# Side-chain swaps in a nanobody against a bacterial glycosyl transferase family 28 protein

The target was a bacterial glycosyl transferase family 28 C-terminal domain-containing protein.

Target sequence: MIFVTVGSQMAFDRLIDAVDQWAGETDRTGIFAQIGPSDFQPRHFEWTQELTAVEFREYMSKADVIVAHAGMGTILNAMEMGKPILVMPRRGDLRETRNNHQIATAKRFEERYCLNVAYDEKSLSTKLDELMLLKPSKRIGRQASPELLKRLVNFVDSV

Starting nanobody, numbered sequentially: QVQLQESGGGLVQPGGSLRLSCAASGFTDGFVIESWVRQAPGEGREWVSYITVGSGITYYADSVKGRFTIARDNVKNTLYLLMDSLKSDDTAVYYCARFEVGPFDDDLSPGNLVWGQGTQVTVSS

Modelled complex:
């Protein structure tokens, strides 16, 4: 199963539409999306606007691959569970968020922790194809490592 | 809002043992790291040990490896630090700290880290 999530606070239709087009072009099934407060209606998969924290963890746990915005809670939960994740950061200049903090998050995690990042919708489909070529038993990422967790504690303590 | 309360500190002789406890009120539905941090008089804070609540991954500072053990009771929502072979330079106030990021949190902030009030450990002959 592919779990797509943009959180609950803001729509991120650029991501959802890109995944919807990819699903239609590739005839992929087994996609479920949390699309946030949006009027967009995906044509190729089932969706919901909101999830509880319990439901969110259940979908994260069931997923073979996660596709998401670059929200810190989503990234850290995926890394702790060892789930393959591909993120696309929201852009402040497109008014998808107030500023470019998700771009900074995505860049930091990509450079330091090998997070899979698609910075635009053109690269998203290519990176999705690459992730889907891996066998499920070999998709277990080591993105949440002892060293990452130590750095997160030290970073928050220094703020 | 999670609140943390440490207990179990005290005066002990070198070579002795103590068990510290940190009771937490709160959820574990996000990404959570619980830590023990110590501070001796006139010194900065020293990270001692931490554990990820969801996955149980642990870390220890080199100064305490083999002597201290971090553990967690998920039913009681309580973090422990088992300290053996105590030395005089282990004397400090010991704080528990909880780093929590909810599943829908978009960014990190200082509010993601919550501290307890501390418990004194004194190792003296």
């Amino acid at each position: 199963m592919i779990f797509v999530t943009v959180g609950s606070q803001m729509a991120f239709d650029r991501l959802i539409d890109a995944v919807d087009q990819w699903a239609g072009e590739t005839d992929r099934t087994g996609i479920f999306a949390q699309i946030g407060p949006s009027d967009f209606q995906p044509r190729h998969f089932e969706w919901t606007q909101e999830l509880t924290a319990v439901e969110f963890r259940e979908y994260m746990s069931k997923a073979d691959v996660i596709v998401a915005h670059a929200g810190m809670g989503t990234i850290l939960n995926a890394m702790e569970m060892g789930k393959p994740i591909l993120v696309m950061p929201r852009r402040g200049d497109l008014r998808e968020t107030r500023n470019n903090h998700q771009i900074a998050t995505a860049k930091r995690f990509e450079e330091r922790y090998c997070l899979n990042v698609a910075y635009d919708e053109k690269s998203l489909s290519t990176k999705l194809d690459e992730l889907m070529l891996l066998k499920p038993s070999k998709r277990i990422g080591r993105q949440a490592s002892p060293e990452l967790l130590k750095r997160l504690v030290n970073f928050v303590d220094s703020v | 809002q999670v609140q943390l309360q440490e207990s179990g500190g005290g005066l002990v002789q070198p070579g002795g043992s103590l068990r510290l406890s940190c009771a937490a009120s709160g959820f574990t539905d996000g990404f959570v790291i619980e830590s023990w941090v110590r501070q001796a008089p006139g010194e900065g804070r020293e990270w001692v040990s931490y554990i990820t609540v969801g996955s149980g991954i642990t870390y220890y500072a080199d100064s305490v490896k083999g002597r201290f053990t971090i553990a967690r009771d998920n039913v009681k929502n309580t973090l422990y630090l088992l300290m053996d072979s105590l030395k005089s330079d282990d004397t400090a106030v010991y704080y528990c700290a909880r780093f929590e990021v909810g599943p829908f949190d978009d960014d990190l902030s200082p509010g993601n880290l919550v501290w307890g009030q501390g418990t004194q450990v004194t190792v003296s002959s």

All structures and outcomes were computed, and none was measured in an experiment.

## The CDR loops and the target's C-terminal helix

The first variant, I57→Y/D107→E, was predicted to bind more tightly than the starting nanobody. In CDR2, Y57 lay against target L149 as isoleucine had, and in CDR3, E107 kept the aspartate's contact with target H101. The broader ring or longer acid may have fitted better, but the unchanged partners left the reason unclear. Binder Y50 also traded hydrogen bonds to the target backbone for packing against target V153. This variant became the running best.

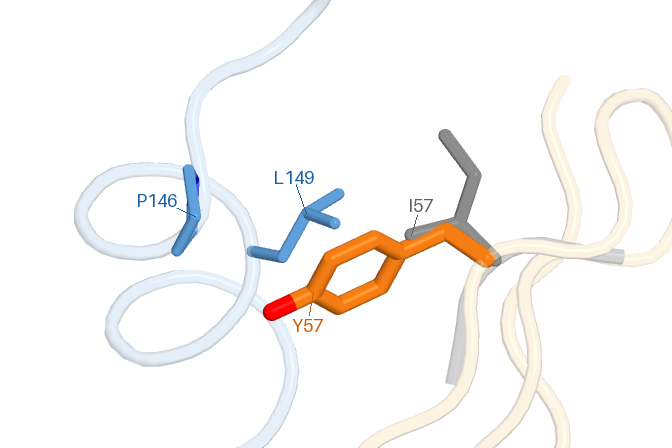
The I57→Y swap beside target P146 and L149, with the old side chain gray, the new one orange and target residues blue. Each close-up shows one of several predicted models, with close polar atoms joined by dashes; the text counts only contacts that most of the models share.

With G30→T/Y57→W, predicted affinity decreased. Binder position 30 stayed at the fringe of the interface, while W57 left target L149 for Q143. The larger indole perhaps could not settle against the leucine as tyrosine had, exchanging a hydrophobic partner for a polar one. Neither swap was kept.

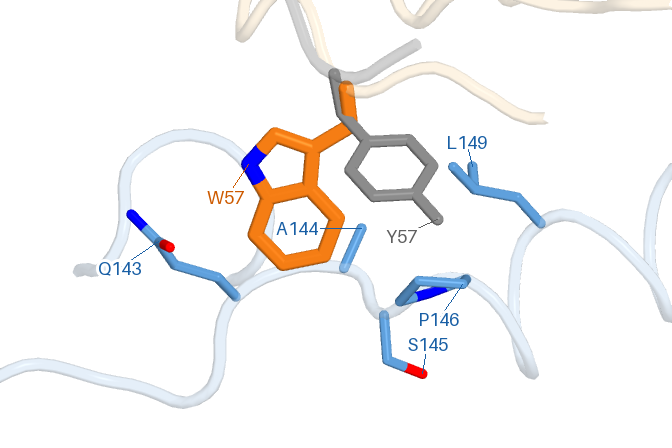
The Y57→W swap with target Q143, P146 and L149.

The calculation favored F99→L/L113→V. Both CDR3 side chains became smaller, yet each reached more of the target's C-terminal end. L99 retained target L152 and added V156, while V113 met target F155 and V159 as well as V156. In the framework, binder W47 gained target V156, and R45 formed a hydrogen bond to the backbone of target D157. Less bulk probably let the helix sit closer, though neither swap was tested alone. Both were carried into the running best.

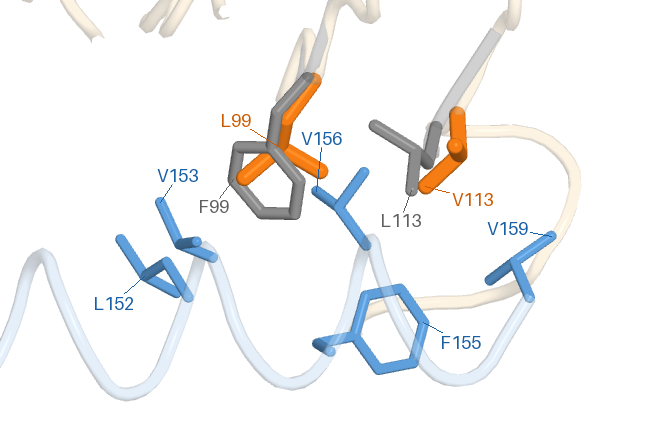
The F99→L and L113→V swaps near target L152, F155, V156 and V159.

## CDR3 near target H101 and the edge of CDR1

D106→H/E107→N was far inferior by the score and was dropped. Binder D106 had hydrogen-bonded to target H101 and Q102 and paired its backbone with that of target M72. Histidine kept H101 and gained a backbone hydrogen bond to target R108, but lost the Q102 and M72 bonds. N107 no longer rested on target H101. The acidic pair may have held the loop in register on this polar patch.

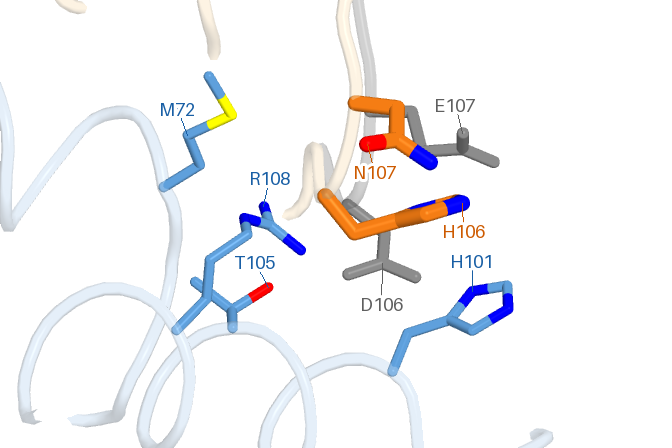
The D106→H and E107→N swaps near target M72, H101 and R108, with the old binder laid onto the new pose.

Predicted affinity decreased sharply for D29→M/Y50→I. Binder D29 had only grazed target V54 and R57, whereas methionine packed against target A53 and V54. I50 still met target V153, but binder W47 lost target V156 and Y57 lost target P146. The Y50 ring may have supported these neighbors, and the added CDR1 contact did not rescue the variant.

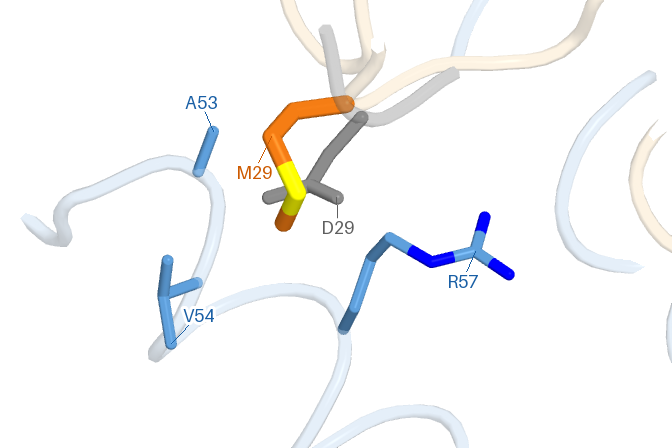
The D29→M swap beside target A53, V54 and R57.

D29→N/S109→T left predicted affinity essentially unchanged, and the running best stood. N29 merely brushed target A53, and T109 was as marginal to target F155 as serine had been. These peripheral positions seemed to tolerate small polar replacements, with no evident need for the charge at 29.

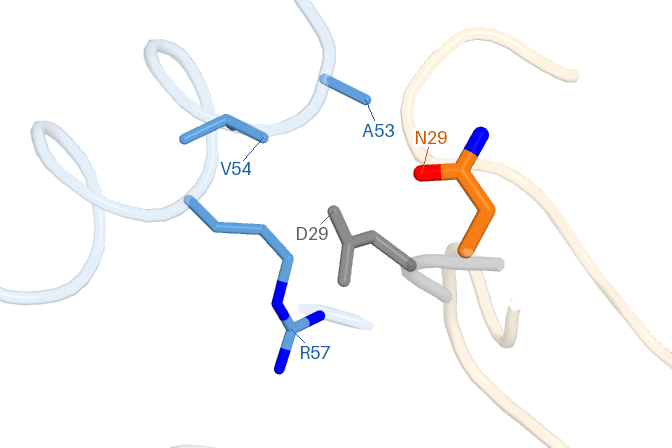
The D29→N swap with target A53, V54 and R57.

The D29→I/P103→L variant was strongly disfavored by the calculation. I29 made fuller contact with target V54 and R57. L103 kept proline's partners, target A53 and F56, and added N77, but its backbone no longer hydrogen-bonded to target T74. Further along CDR3, F104 lost target T52 and D106 lost target H101. Proline restricts the backbone, so its removal may have disturbed the loop's shape.

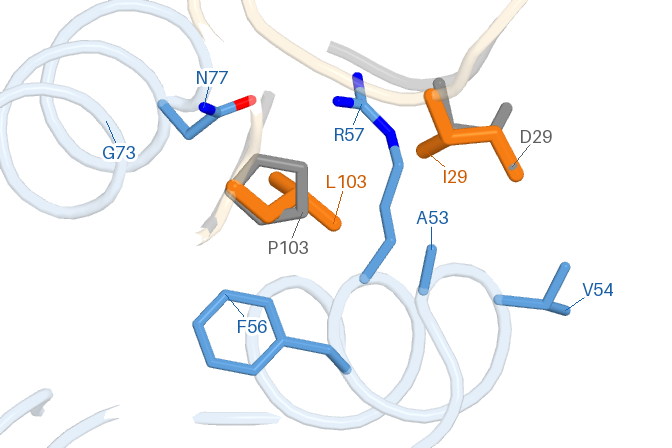
The P103→L and D29→I swaps among target A53, V54, F56, R57 and N77.

## CDR1 and CDR3 around target M72, L76 and F155

F31→L/S55→N was predicted to bind much more weakly than the running best. Binder F31 had spanned two target helices, touching L76 and E80 on one and L152 on the other. Leucine retained only the first helix, and binder V101 lost target M72. Position 55 hardly engaged target E80 before or after, so the missing aromatic bridge seemed the likelier cause.

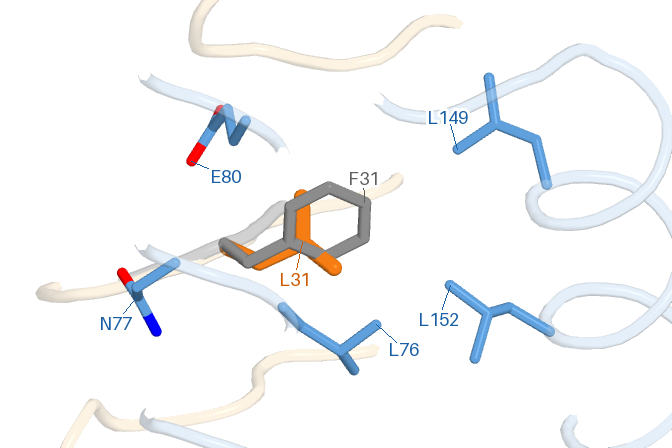
The F31→L swap near target L76, E80, L149 and L152.

L108→V/V113→F proved far inferior by the score. V108 retained the leucine's partners, target M72 and F155, while F113 kept target F155 and V156 but lost V159. Binder L99 also came away from target V156, and R45 lost its bond to the backbone of target D157. A ring at 113 may have crowded the helix end, although shortening residue 108 could also have contributed.

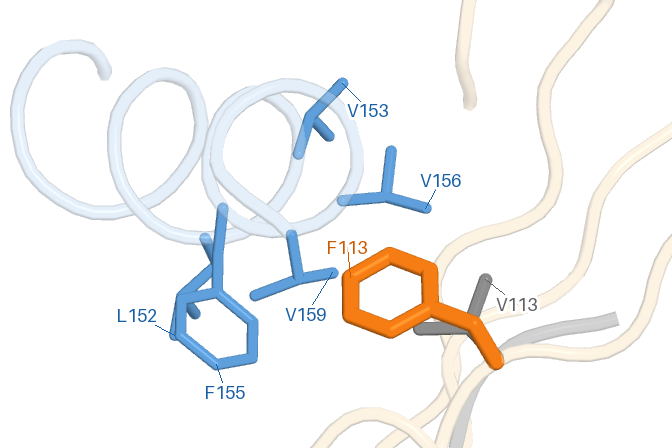
The V113→F swap beside target F155, V156 and V159.

For E107→S/S109→I, predicted affinity decreased greatly. Serine gave up the glutamate's contact with target H101, and isoleucine at 109 still only skimmed target F155. Binder D106 lost its backbone pairing with target M72, while P103 and F104 lost target A53 and T52, respectively. CDR3 appeared to have shifted, and new hydrogen bonds from CDR2 to target E80 did not compensate.

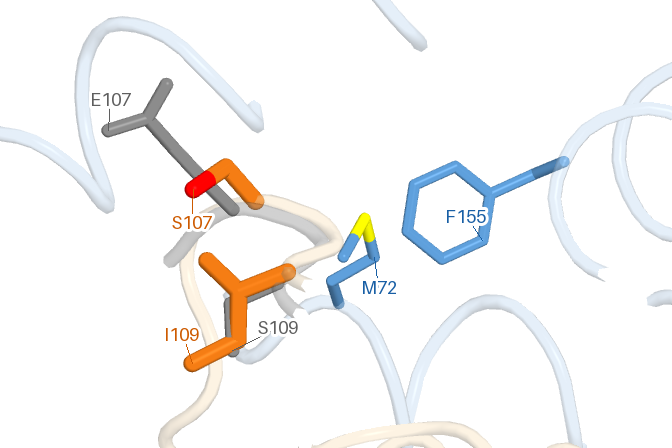
The E107→S and S109→I swaps near target M72 and F155, with the old binder overlaid on the new pose.

The calculation strongly disfavored P103→L/V113→L. L103 reached target R57 and N77, but again lost the backbone hydrogen bond to target T74, and binder F104 again left target T52. Leucine at 113 held target V156 without F155 or V159. Either swap could have been costly, since both parts of CDR3 gave up interactions.

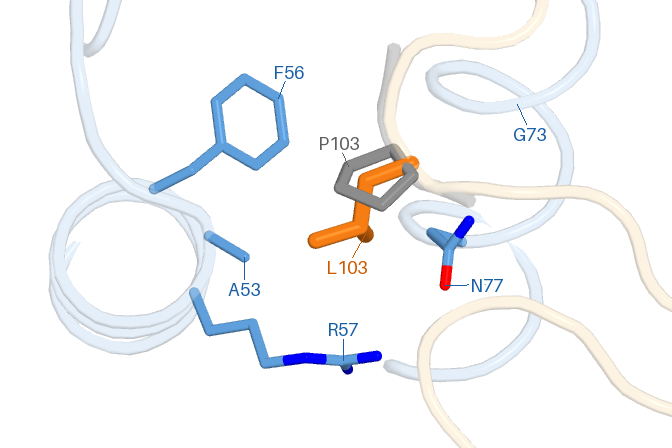
The P103→L swap with target A53, F56, R57 and N77.

F31→Y/V113→L was also far inferior by the score. The binder could not be placed reliably on the target, so no new contacts could be interpreted. Tyrosine's hydroxyl might have been hard to accommodate near target L76 and L152, but this was conjecture, and the accompanying swap at 113 might have sufficed.

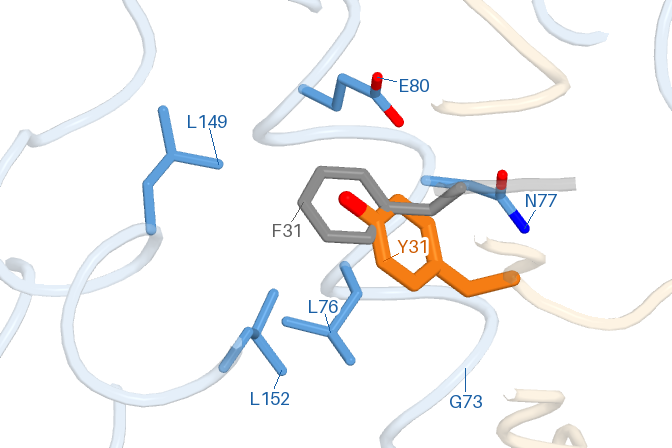
The F31→Y swap near target L76, E80 and L152.

## CDR2 and the base of CDR3 along the helix

D29→S/V113→M was predicted to bind far more weakly. S29 stayed peripheral, just grazing target A53. Methionine at 113 touched target V156 but missed F155 and V159, while binder W47 lost target V156 and R45 lost its bond to the backbone of target D157. A longer, flexible hydrophobic chain apparently could not reproduce the fit of compact valine.

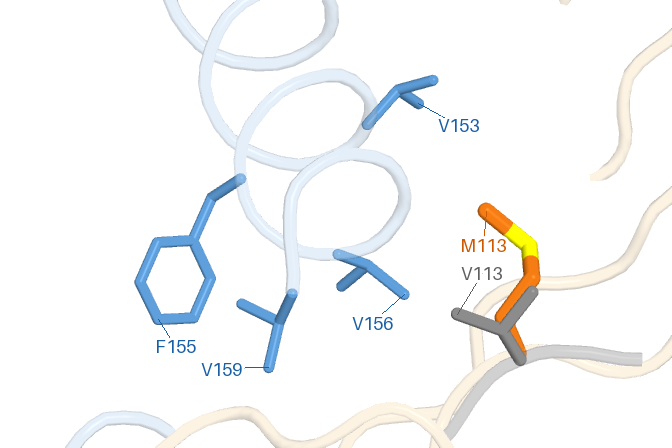
The V113→M swap beside target F155, V156 and V159.

Predicted affinity decreased with Y50→L/Y57→N. Residue 50 moved from target V153 to L149, while N57 gave up tyrosine's packing against target P146 and L149 and only brushed Q143. Binder Y59 picked up target L149, but W47 lost target V156 and D157. The smaller side chains seemed to cover the helix less well than the two rings.

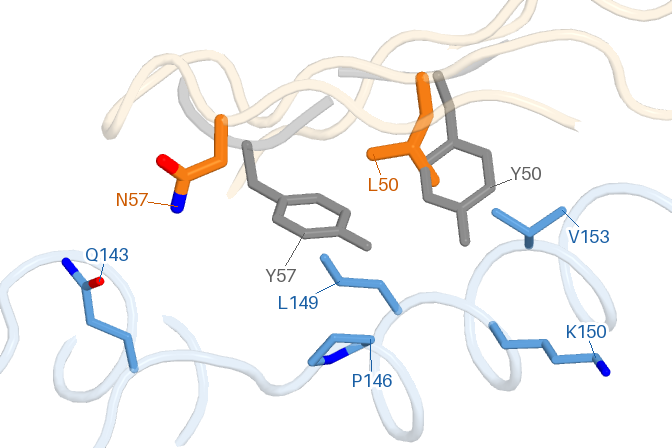
The Y50→L and Y57→N swaps with target Q143, P146, L149 and V153.

E107→D/V113→L, which restored two starting residues, was strongly disfavored by the calculation. D107 still lay against target H101, whereas L113 again lost target F155 and V159. Binder R45 lost its bond to the backbone of target D157, and W115 left target V156. The contacts pointed toward position 113, without excluding a cost from the shorter acid.

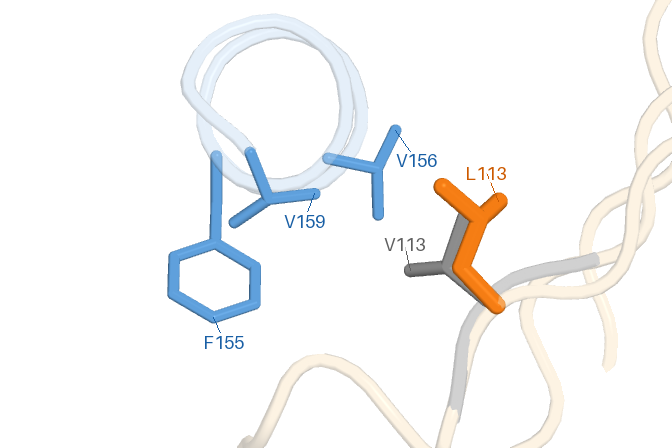
The V113→L swap near target F155, V156 and V159.

## The whole interface

The best design overall carried I57→Y/F99→L/D107→E/L113→V. It was predicted to bind much more tightly than the starting nanobody, and its interface was modelled with confidence.

Final sequence: QVQLQESGGGLVQPGGSLRLSCAASGFTDGFVIESWVRQAPGEGREWVSYITVGSGYTYYADSVKGRFTIARDNVKNTLYLLMDSLKSDDTAVYYCARLEVGPFDDELSPGNVVWGQGTQVTVSS

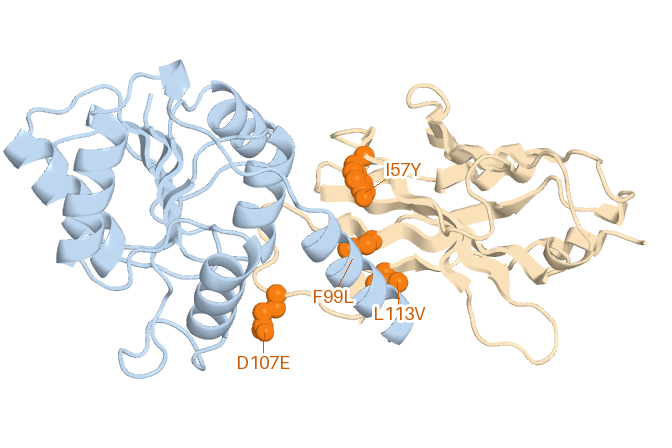
The final complex, with the target pale blue, the binder pale orange and side chains that differ from the start as orange spheres.

The predictions favored closely fitted hydrophobic cover along the target's C-terminal end, although paired swaps made each positional preference an inference. That meant binder Y57 on target P146 and L149, Y50 on target V153, aliphatic L99 on target L152 and V156, and compact V113 against target F155, V156 and V159. Framework W47 and a salt bridge from binder R45 to target D157 completed this patch. The predictions also favored aromatic F31 bridging target L76 and L152, rigid P103 beside target A53 and F56, L108 against target M72 and F155, and acidic D106 and E107 at target H101.

Binder positions 29 and 109 tolerated conservative polar swaps, but no variant with a hydrophobic residue there was favored. By the calculation, the changes to avoid were enlarging V113, replacing F31 or P103, neutralizing the acidic pair, and exchanging Y50 or Y57 for smaller residues or Y57 for tryptophan.